# Mutating a minibinder against an AAA domain-containing protein

The target is an AAA domain-containing protein.

Target sequence: MTTERRSRSSVKIRSLRSTLAEVLQQVQAGERVVIEKYDAPVAAIIPMKDYLALSRLDAQLKYRKTKETHMAHRIVVTNISGGEGKTTVTRELAFALVELGYRVALMDTDPQASLTKNLGFHDAERLADRASLPGFNQEHTVLGVFTAENGEAQLGTPLQAMGVDIWVSNDHLYQADNLIAGDLSRLGNLREALDKVADQYDFILIDTKPGVTPLLNAAVAAADHLLVPVSGDKGTENLDKIVRLIKSARGYSPSIAPLMFVPNRVRSHTNVSKDLLNTIDEYKDFAPTSGTIRDSVIMMEAPNHRKPVVQYRPSSDVAQDIRTVTQDLLRTLGVTSNPLEEVAQ

Starting binder sequence: MDDEDTVLGFPIEELRKYLTDEQIERLREKAKEYGLIVDEDDDDEEVIKYIFISGGQVILLALVREGEISSESANALNSQVYQKYNSLN

This is the structural model for those sequences.
Amino acid sequence: MTTERRSRSSVKIRSLRSTLAEVLQQVQAGERVVIEKYDAPVAAIIPMKDYLALSRLDAQLKYRKTKETHMAHRIVVTNISGGEGKTTVTRELAFALVELGYRVALMDTDPQASLTKNLGFHDAERLADRASLPGFNQEHTVLGVFTAENGEAQLGTPLQAMGVDIWVSNDHLYQADNLIAGDLSRLGNLREALDKVADQYDFILIDTKPGVTPLLNAAVAAADHLLVPVSGDKGTENLDKIVRLIKSARGYSPSIAPLMFVPNRVRSHTNVSKDLLNTIDEYKDFAPTSGTIRDSVIMMEAPNHRKPVVQYRPSSDVAQDIRTVTQDLLRTLGVTSNPLEEVAQ
Amino acid sequence: MDDEDTVLGFPIEELRKYLTDEQIERLREKAKEYGLIVDEDDDDEEVIKYIFISGGQVILLALVREGEISSESANALNSQVYQKYNSLN
């Protein structure tokens, strides 16, 4: 019997006192134990992590009831060069926002599918088998958005990863570039589709492919804000390209705004890190700079344990770095309270 | 008219396959307005690719919306821009 199996166990209420120690051991191991009375379920004993997750959900529902309007913040995470940690920053910010009680969706727009794989879809053969099924790419990826005619673009059903919705990716998404290149009206399809789901989330974070493509332009056109991870001296070589990207994007999204630079993989006390921060500061009129995310092996280890860093090592310095950047993001957006604060006693 | 000039990285004679000379001038004006000009120091293939793929889509769509060029011409030209800069580095 595996300790990771998520099964419903039950115990008769008349037997509960005599088996309580065993039941608590089961619950501490992650089981949810149903208490039955006369063969009918009446209560359950659940792990504290599940209780806390339910409390966050309840706070989230109460938060929505107290707001007059609710539209998701759409944030595209990009840097034109590779290796800046875009996918890692996207993932960790999403789960830090979930920790605060927000509803978050993820969107993978990179045909290499780094975000998809990073969230536990490592079994490329299983995902590839599903991708060959009729309708998979139309239903679960953004590709179906770009095959639609003008006015008909909509997103299908996302998959679920660790408590967040995600529109996944695979190598079929390369077709989106060709579809957009052949018909410029498709450039706006992702925005149209996101408009139809924007009231279901507080944040939609869009991960992107390195380099400049029609699909990147469509993602930027669909977003409200641009978030730019930057690492090492090589990451700063493309900041002028990011400025040009936003200027060109104003033709599709007049309100698109740079949100902030996120210094990532920072090693304090090095000349490389000092040069990185000085170079980003030269662009301060373009966007503010968040707190730094330090270079840490914990960032590499967390995906192997199928947990975000804030859950994998919640007390670590890098988890606190991620939380600080998340607070900087919220402050820059003008978000002054979160679901958990509003329902606190 | 200066045939040595380029717009979207194409010589004027290449653009004439899709656009009239008047439309080419509108395209040049829009590119200047949006700051989508390759600087003489821009010999980085990724910078050039960025300018022409991203900027080209924006200004072609803008001209279609303004009625200056047809959607058919814009789509044909945009496909050539993408093919040129994405397939050949």

Every structure and effect on binding described here is a model's prediction, presumably a reasonable guess, but never a measurement.

## N75L

The predicted effect of N75L on affinity is detrimental. In the starting design, our first parent, N75 on binder helix 4 lies against the target's loop residue D183 and neighbouring G182, and hydrogen-bonds to the backbone of L184. Leucine is similar in size but cannot make that bond, which may be why the mutant has no reliable docked position. We keep the parent.

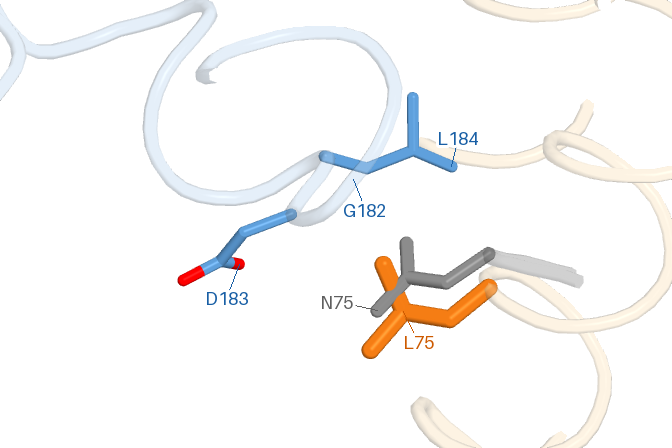
N75L beside target G182, D183 and L184, with the old side chain in gray, the new one in orange and target residues in blue. Each close-up shows one of several predicted models, with close polar atoms joined by dashes; the discussion ignores those that don't recur across predictions.

## N78L

Owing to N78L, the complex is expected to weaken. One turn further along helix 4, N78 hydrogen-bonds to the backbone of target A181 and packs against L184. Leucine might seem a good partner for L184, but the model can no longer place the binder with confidence. Presumably this spot needs a polar group or has little room. The parent stays.

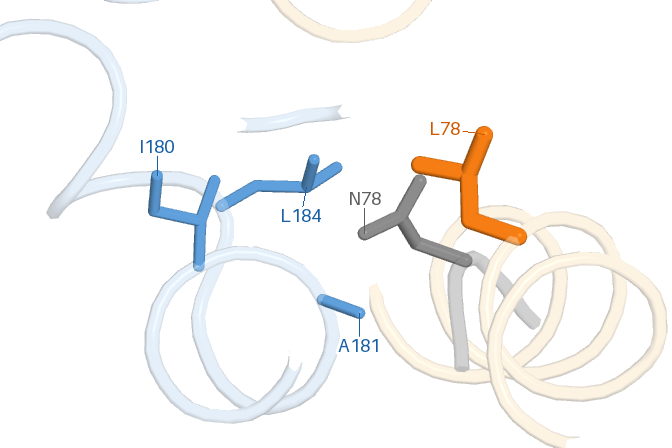
N78L with target I180, A181 and L184.

## G55S

For G55S, the predicted verdict is neutral. G55, on binder helix 3, only grazes target S248. Serine brushes both R244 and S248, and binder L61 picks up a contact with target S185. The position seems to accept a small side chain without making much use of it, so we leave the glycine.

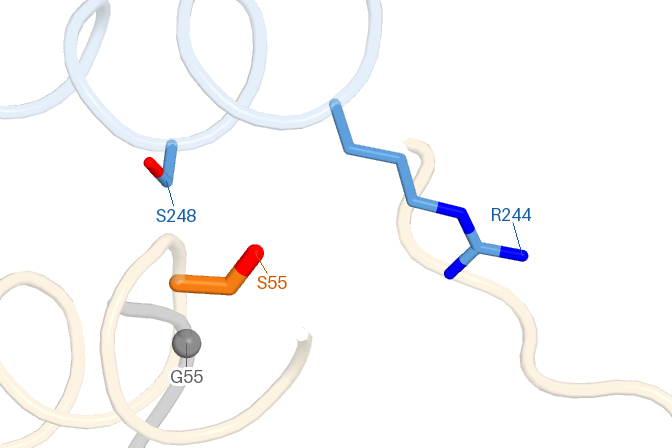
G55S with target R244 and S248.

## V58A

No real effect on affinity is expected from V58A. V58, also on helix 3, rests against S248 and Y252 of a target helix. Alanine touches G251 and Y252 instead, while binder I53 loses its contact with target T213. If trimming two methyl groups costs so little, valine is probably contributing little. The parent is unchanged.

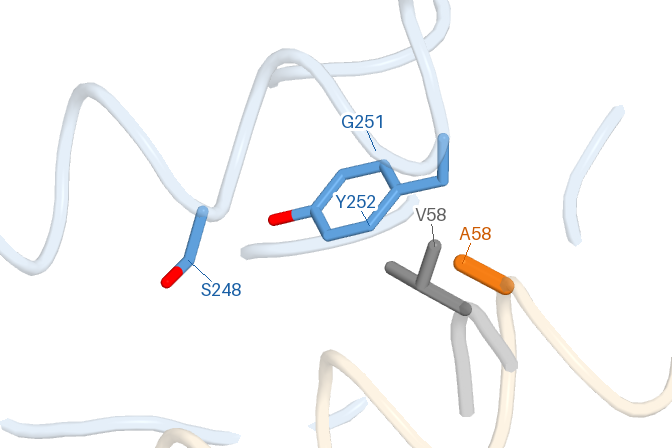
V58A with target S248, G251 and Y252.

## N78S

With N78S, the modelled complex strengthens. Serine does what asparagine did, hydrogen-bonding to the backbone of target A181 and packing against L184, so the contacts alone don't explain the gain. A short hydroxyl side chain may make the same bond with less crowding, which would also fit the poor showing of leucine. This mutant becomes the parent.

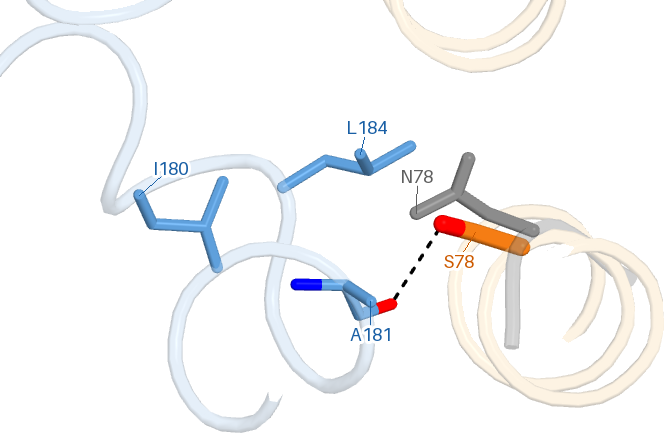
N78S with target I180, A181 and L184.

## Y82H

The computed verdict on Y82H is a draw. Y82, further along binder helix 4, lies against target D177, A181 and P214. Histidine keeps the latter two, and trades D177 for packing and a hydrogen bond with N178. Binder V58 also picks up target S248. The new bond may simply offset the smaller ring, and we stay with the parent.

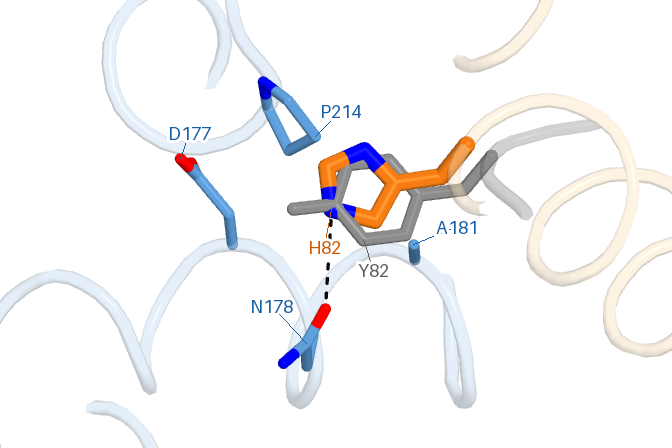
Y82H with target D177, N178, A181 and P214.

## L60V

L60V is predicted to be detrimental to affinity. In this parent, L60 on helix 3 makes only glancing contact with target L184. Valine actually packs against it, and binder L36 gains a contact with target S248, so the contacts don't account for the loss. One possibility is that valine, branched at its beta carbon, suits the helix less well. We keep leucine.

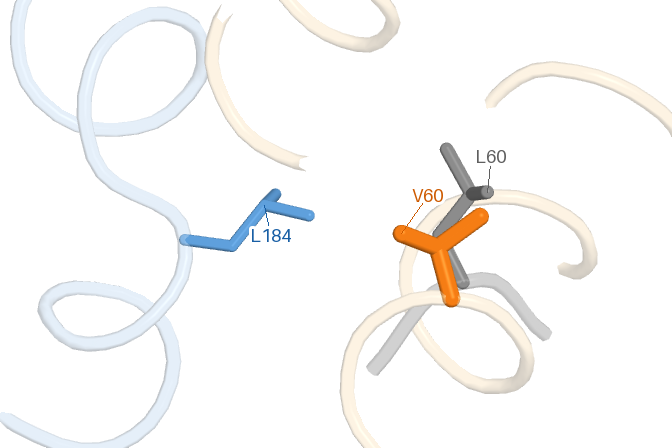
L60V with target L184.

## I37L, A74V and N75Q

Together, I37L, A74V and N75Q greatly weaken the predicted complex. In the parent, I37 sits in a binder loop and hydrogen-bonds through its backbone to target R244, while A74 on helix 4 just reaches target L184. N75 makes its bond to the L184 backbone.

The mutant cannot be docked convincingly. Glutamine keeps the amide but carries it one carbon further out, which could spoil that bond, though we can't separate this from the other two mutations. None is kept.

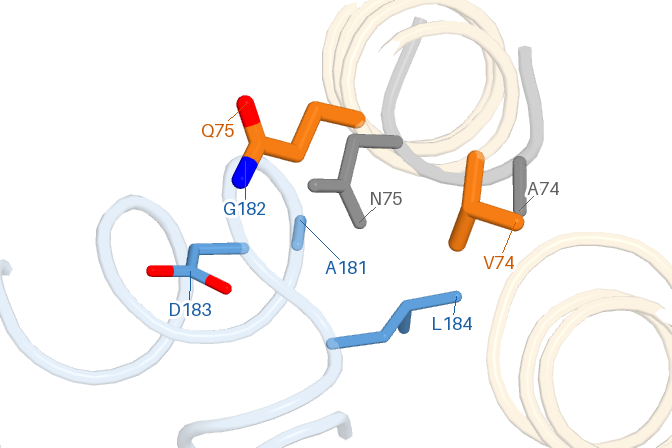
N75Q and A74V, with the mutant laid onto the parent's pose, beside target A181, G182, D183 and L184.

## Y34N, R65I and N75K

For Y34N, R65I and N75K, the predicted verdict is a heavy loss. Y34 on binder helix 2 packs against target G251, and R65 on helix 3 has no consistent partner on the target. N75 is again replaced, now by a long, charged side chain.

No dependable pose emerges. Lysine might look attractive near target D183, but it is a poor mimic of a short amide. Losing the Y34 ring or changing R65 could also contribute. The parent stands.

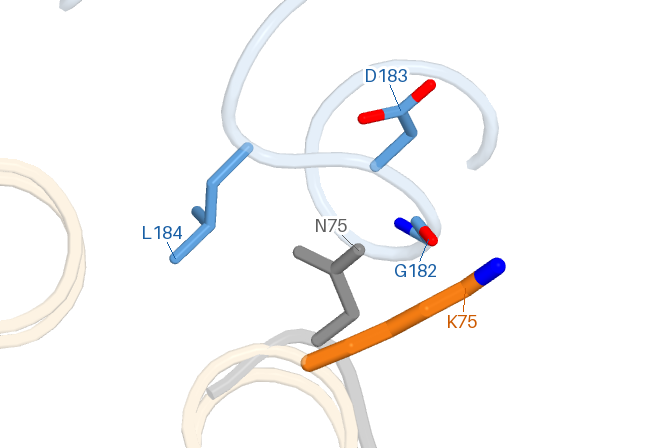
N75K with target G182, D183 and L184.

## Y82N

Y82N is expected to leave affinity about where it is. Asparagine hydrogen-bonds to target N178 and still touches A181, but gives up tyrosine's packing on D177 and P214. Elsewhere, binder L61 gains target Y252, and binder S79 loses its bond to the A181 backbone. As with histidine, a polar contact seems to make up for lost packing. We retain tyrosine.

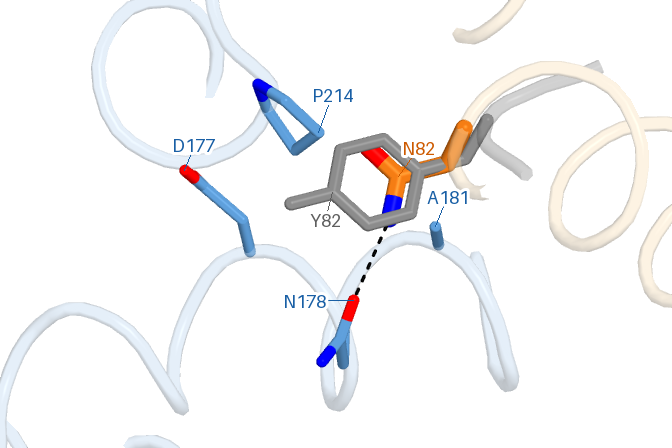
Y82N with target D177, N178, A181 and P214.

## N75M

Owing to N75M, the modelled complex weakens sharply. Methionine is flexible, but cannot replace asparagine's hydrogen bond to the target L184 backbone, and again the binder finds no trustworthy placement. Together with N75L, this suggests that hydrophobic contact around target G182 and D183 is no substitute for the amide. The parent stays.

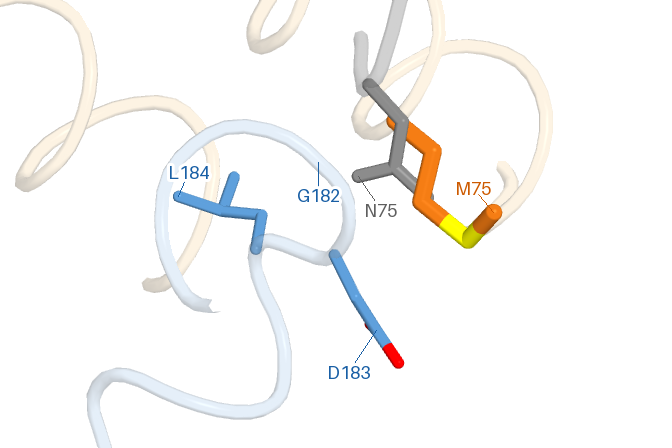
N75M with target G182, D183 and L184.

## V58F

The computed verdict on V58F is a large gain. In the current parent, V58 touches only target G251 and Y252. Phenylalanine leaves G251 and reaches L187, N217, A221, S248 and A249 while keeping Y252. Binder L61 and R65 also settle against Y252, although binder S79 loses its bond to the target A181 backbone.

The ring appears to fill a largely hydrophobic pocket between target helices. That would explain why alanine and valine are interchangeable here: neither reaches far enough in. This mutant becomes the parent.

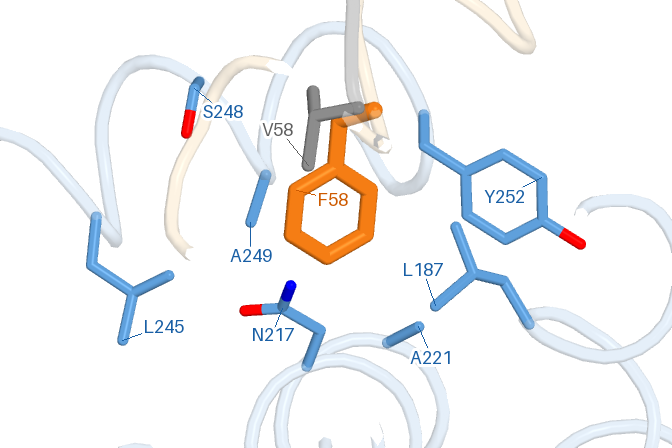
V58F with target L187, N217, A221, L245, S248, A249 and Y252.

## S78A

The predicted effect of S78A on affinity is unfavorable. Alanine still packs against target L184, but without the hydroxyl it loses the hydrogen bond to the A181 backbone. This is a fairly clean comparison, and it suggests that small size alone is not enough at binder position 78. We keep serine.

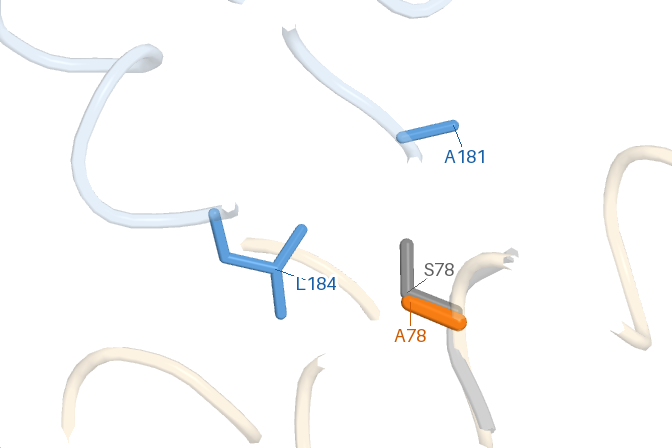
S78A with target A181 and L184.

## L61V, A62M and Y82H

With L61V, A62M and Y82H, the complex is predicted to strengthen. On helix 3, L61 packs against target L184, L187 and Y252, and valine gives up only L187. A62 has no lasting contact, whereas methionine reaches target G251 and Y252. On helix 4, histidine keeps tyrosine's packing on D177, A181 and P214 and adds a hydrogen bond to N178. Binder R65 also gains a bond to the target Y252 backbone.

Y82H alone was neutral in an earlier parent, so the extra coverage around Y252 is a tempting explanation, but no mutant isolates it. All three mutations go into the new parent.

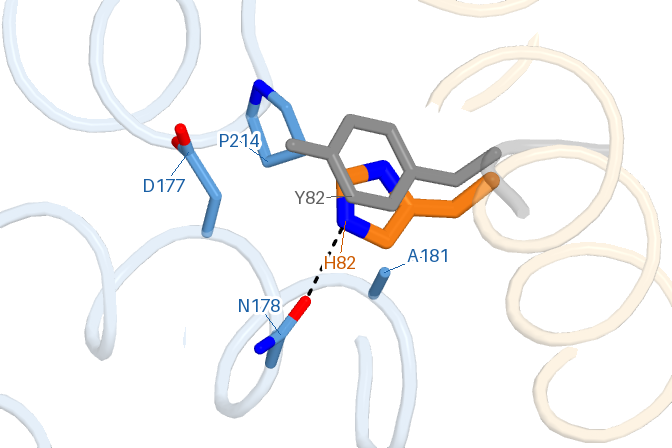
Y82H with target D177, N178, A181 and P214.

## I53M

For I53M, the predicted verdict is neutral. I53 on helix 3 packs against the target's V212 and T213 loop and the adjoining P214, and its backbone hydrogen-bonds to N217. Methionine keeps everything except T213, so either hydrophobic side chain seems adequate. The parent is retained.

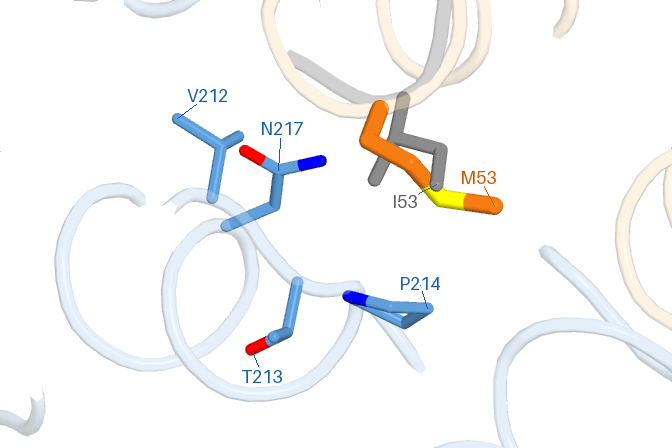
I53M with target V212, T213, P214 and N217.

## The final design

The best design carries V58F, L61V, A62M, N78S and Y82H. Its interface is modelled with confidence, and it is predicted to bind far better than the starting design.

Final binder sequence: MDDEDTVLGFPIEELRKYLTDEQIERLREKAKEYGLIVDEDDDDEEVIKYIFISGGQFILVMLVREGEISSESANALSSQVHQKYNSLN

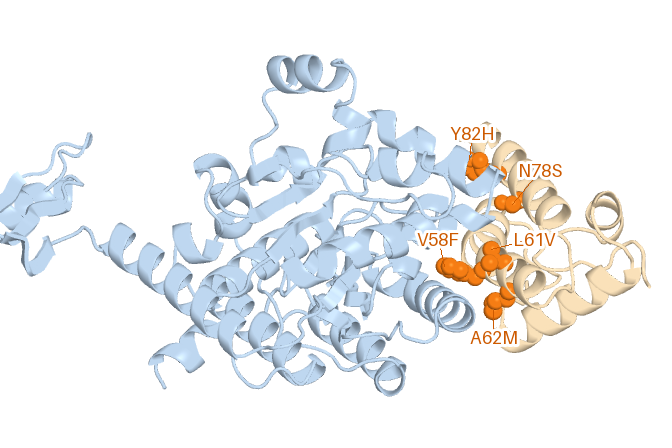
The whole final complex, with the target in pale blue, the binder in pale orange and side chains that differ from the start as orange spheres.

## What this target wants

The predictions favor hydrophobic packing from binder helix 3 and short polar side chains on helix 4. On helix 3, they favor a large aromatic at position 58, filling the pocket lined by target L187, A249 and Y252. V61, M62 and R65 gather around Y252, though their separate contributions are unknown. Binder Y50 against target I80, V212 and K241, and Q57 bonded to target N217, also form part of the interface but were never mutated.

On helix 4, the predictions favor side chains that bond to the target's backbone: asparagine at 75 for L184, and serine at 78 for A181. Position 82 is more forgiving, accepting tyrosine, histidine or asparagine, and there is some latitude at 53 and 55 on helix 3.

The changes to avoid are replacing N75, since every mutant that did so fared worse, putting leucine or alanine at 78, and swapping L60 for valine.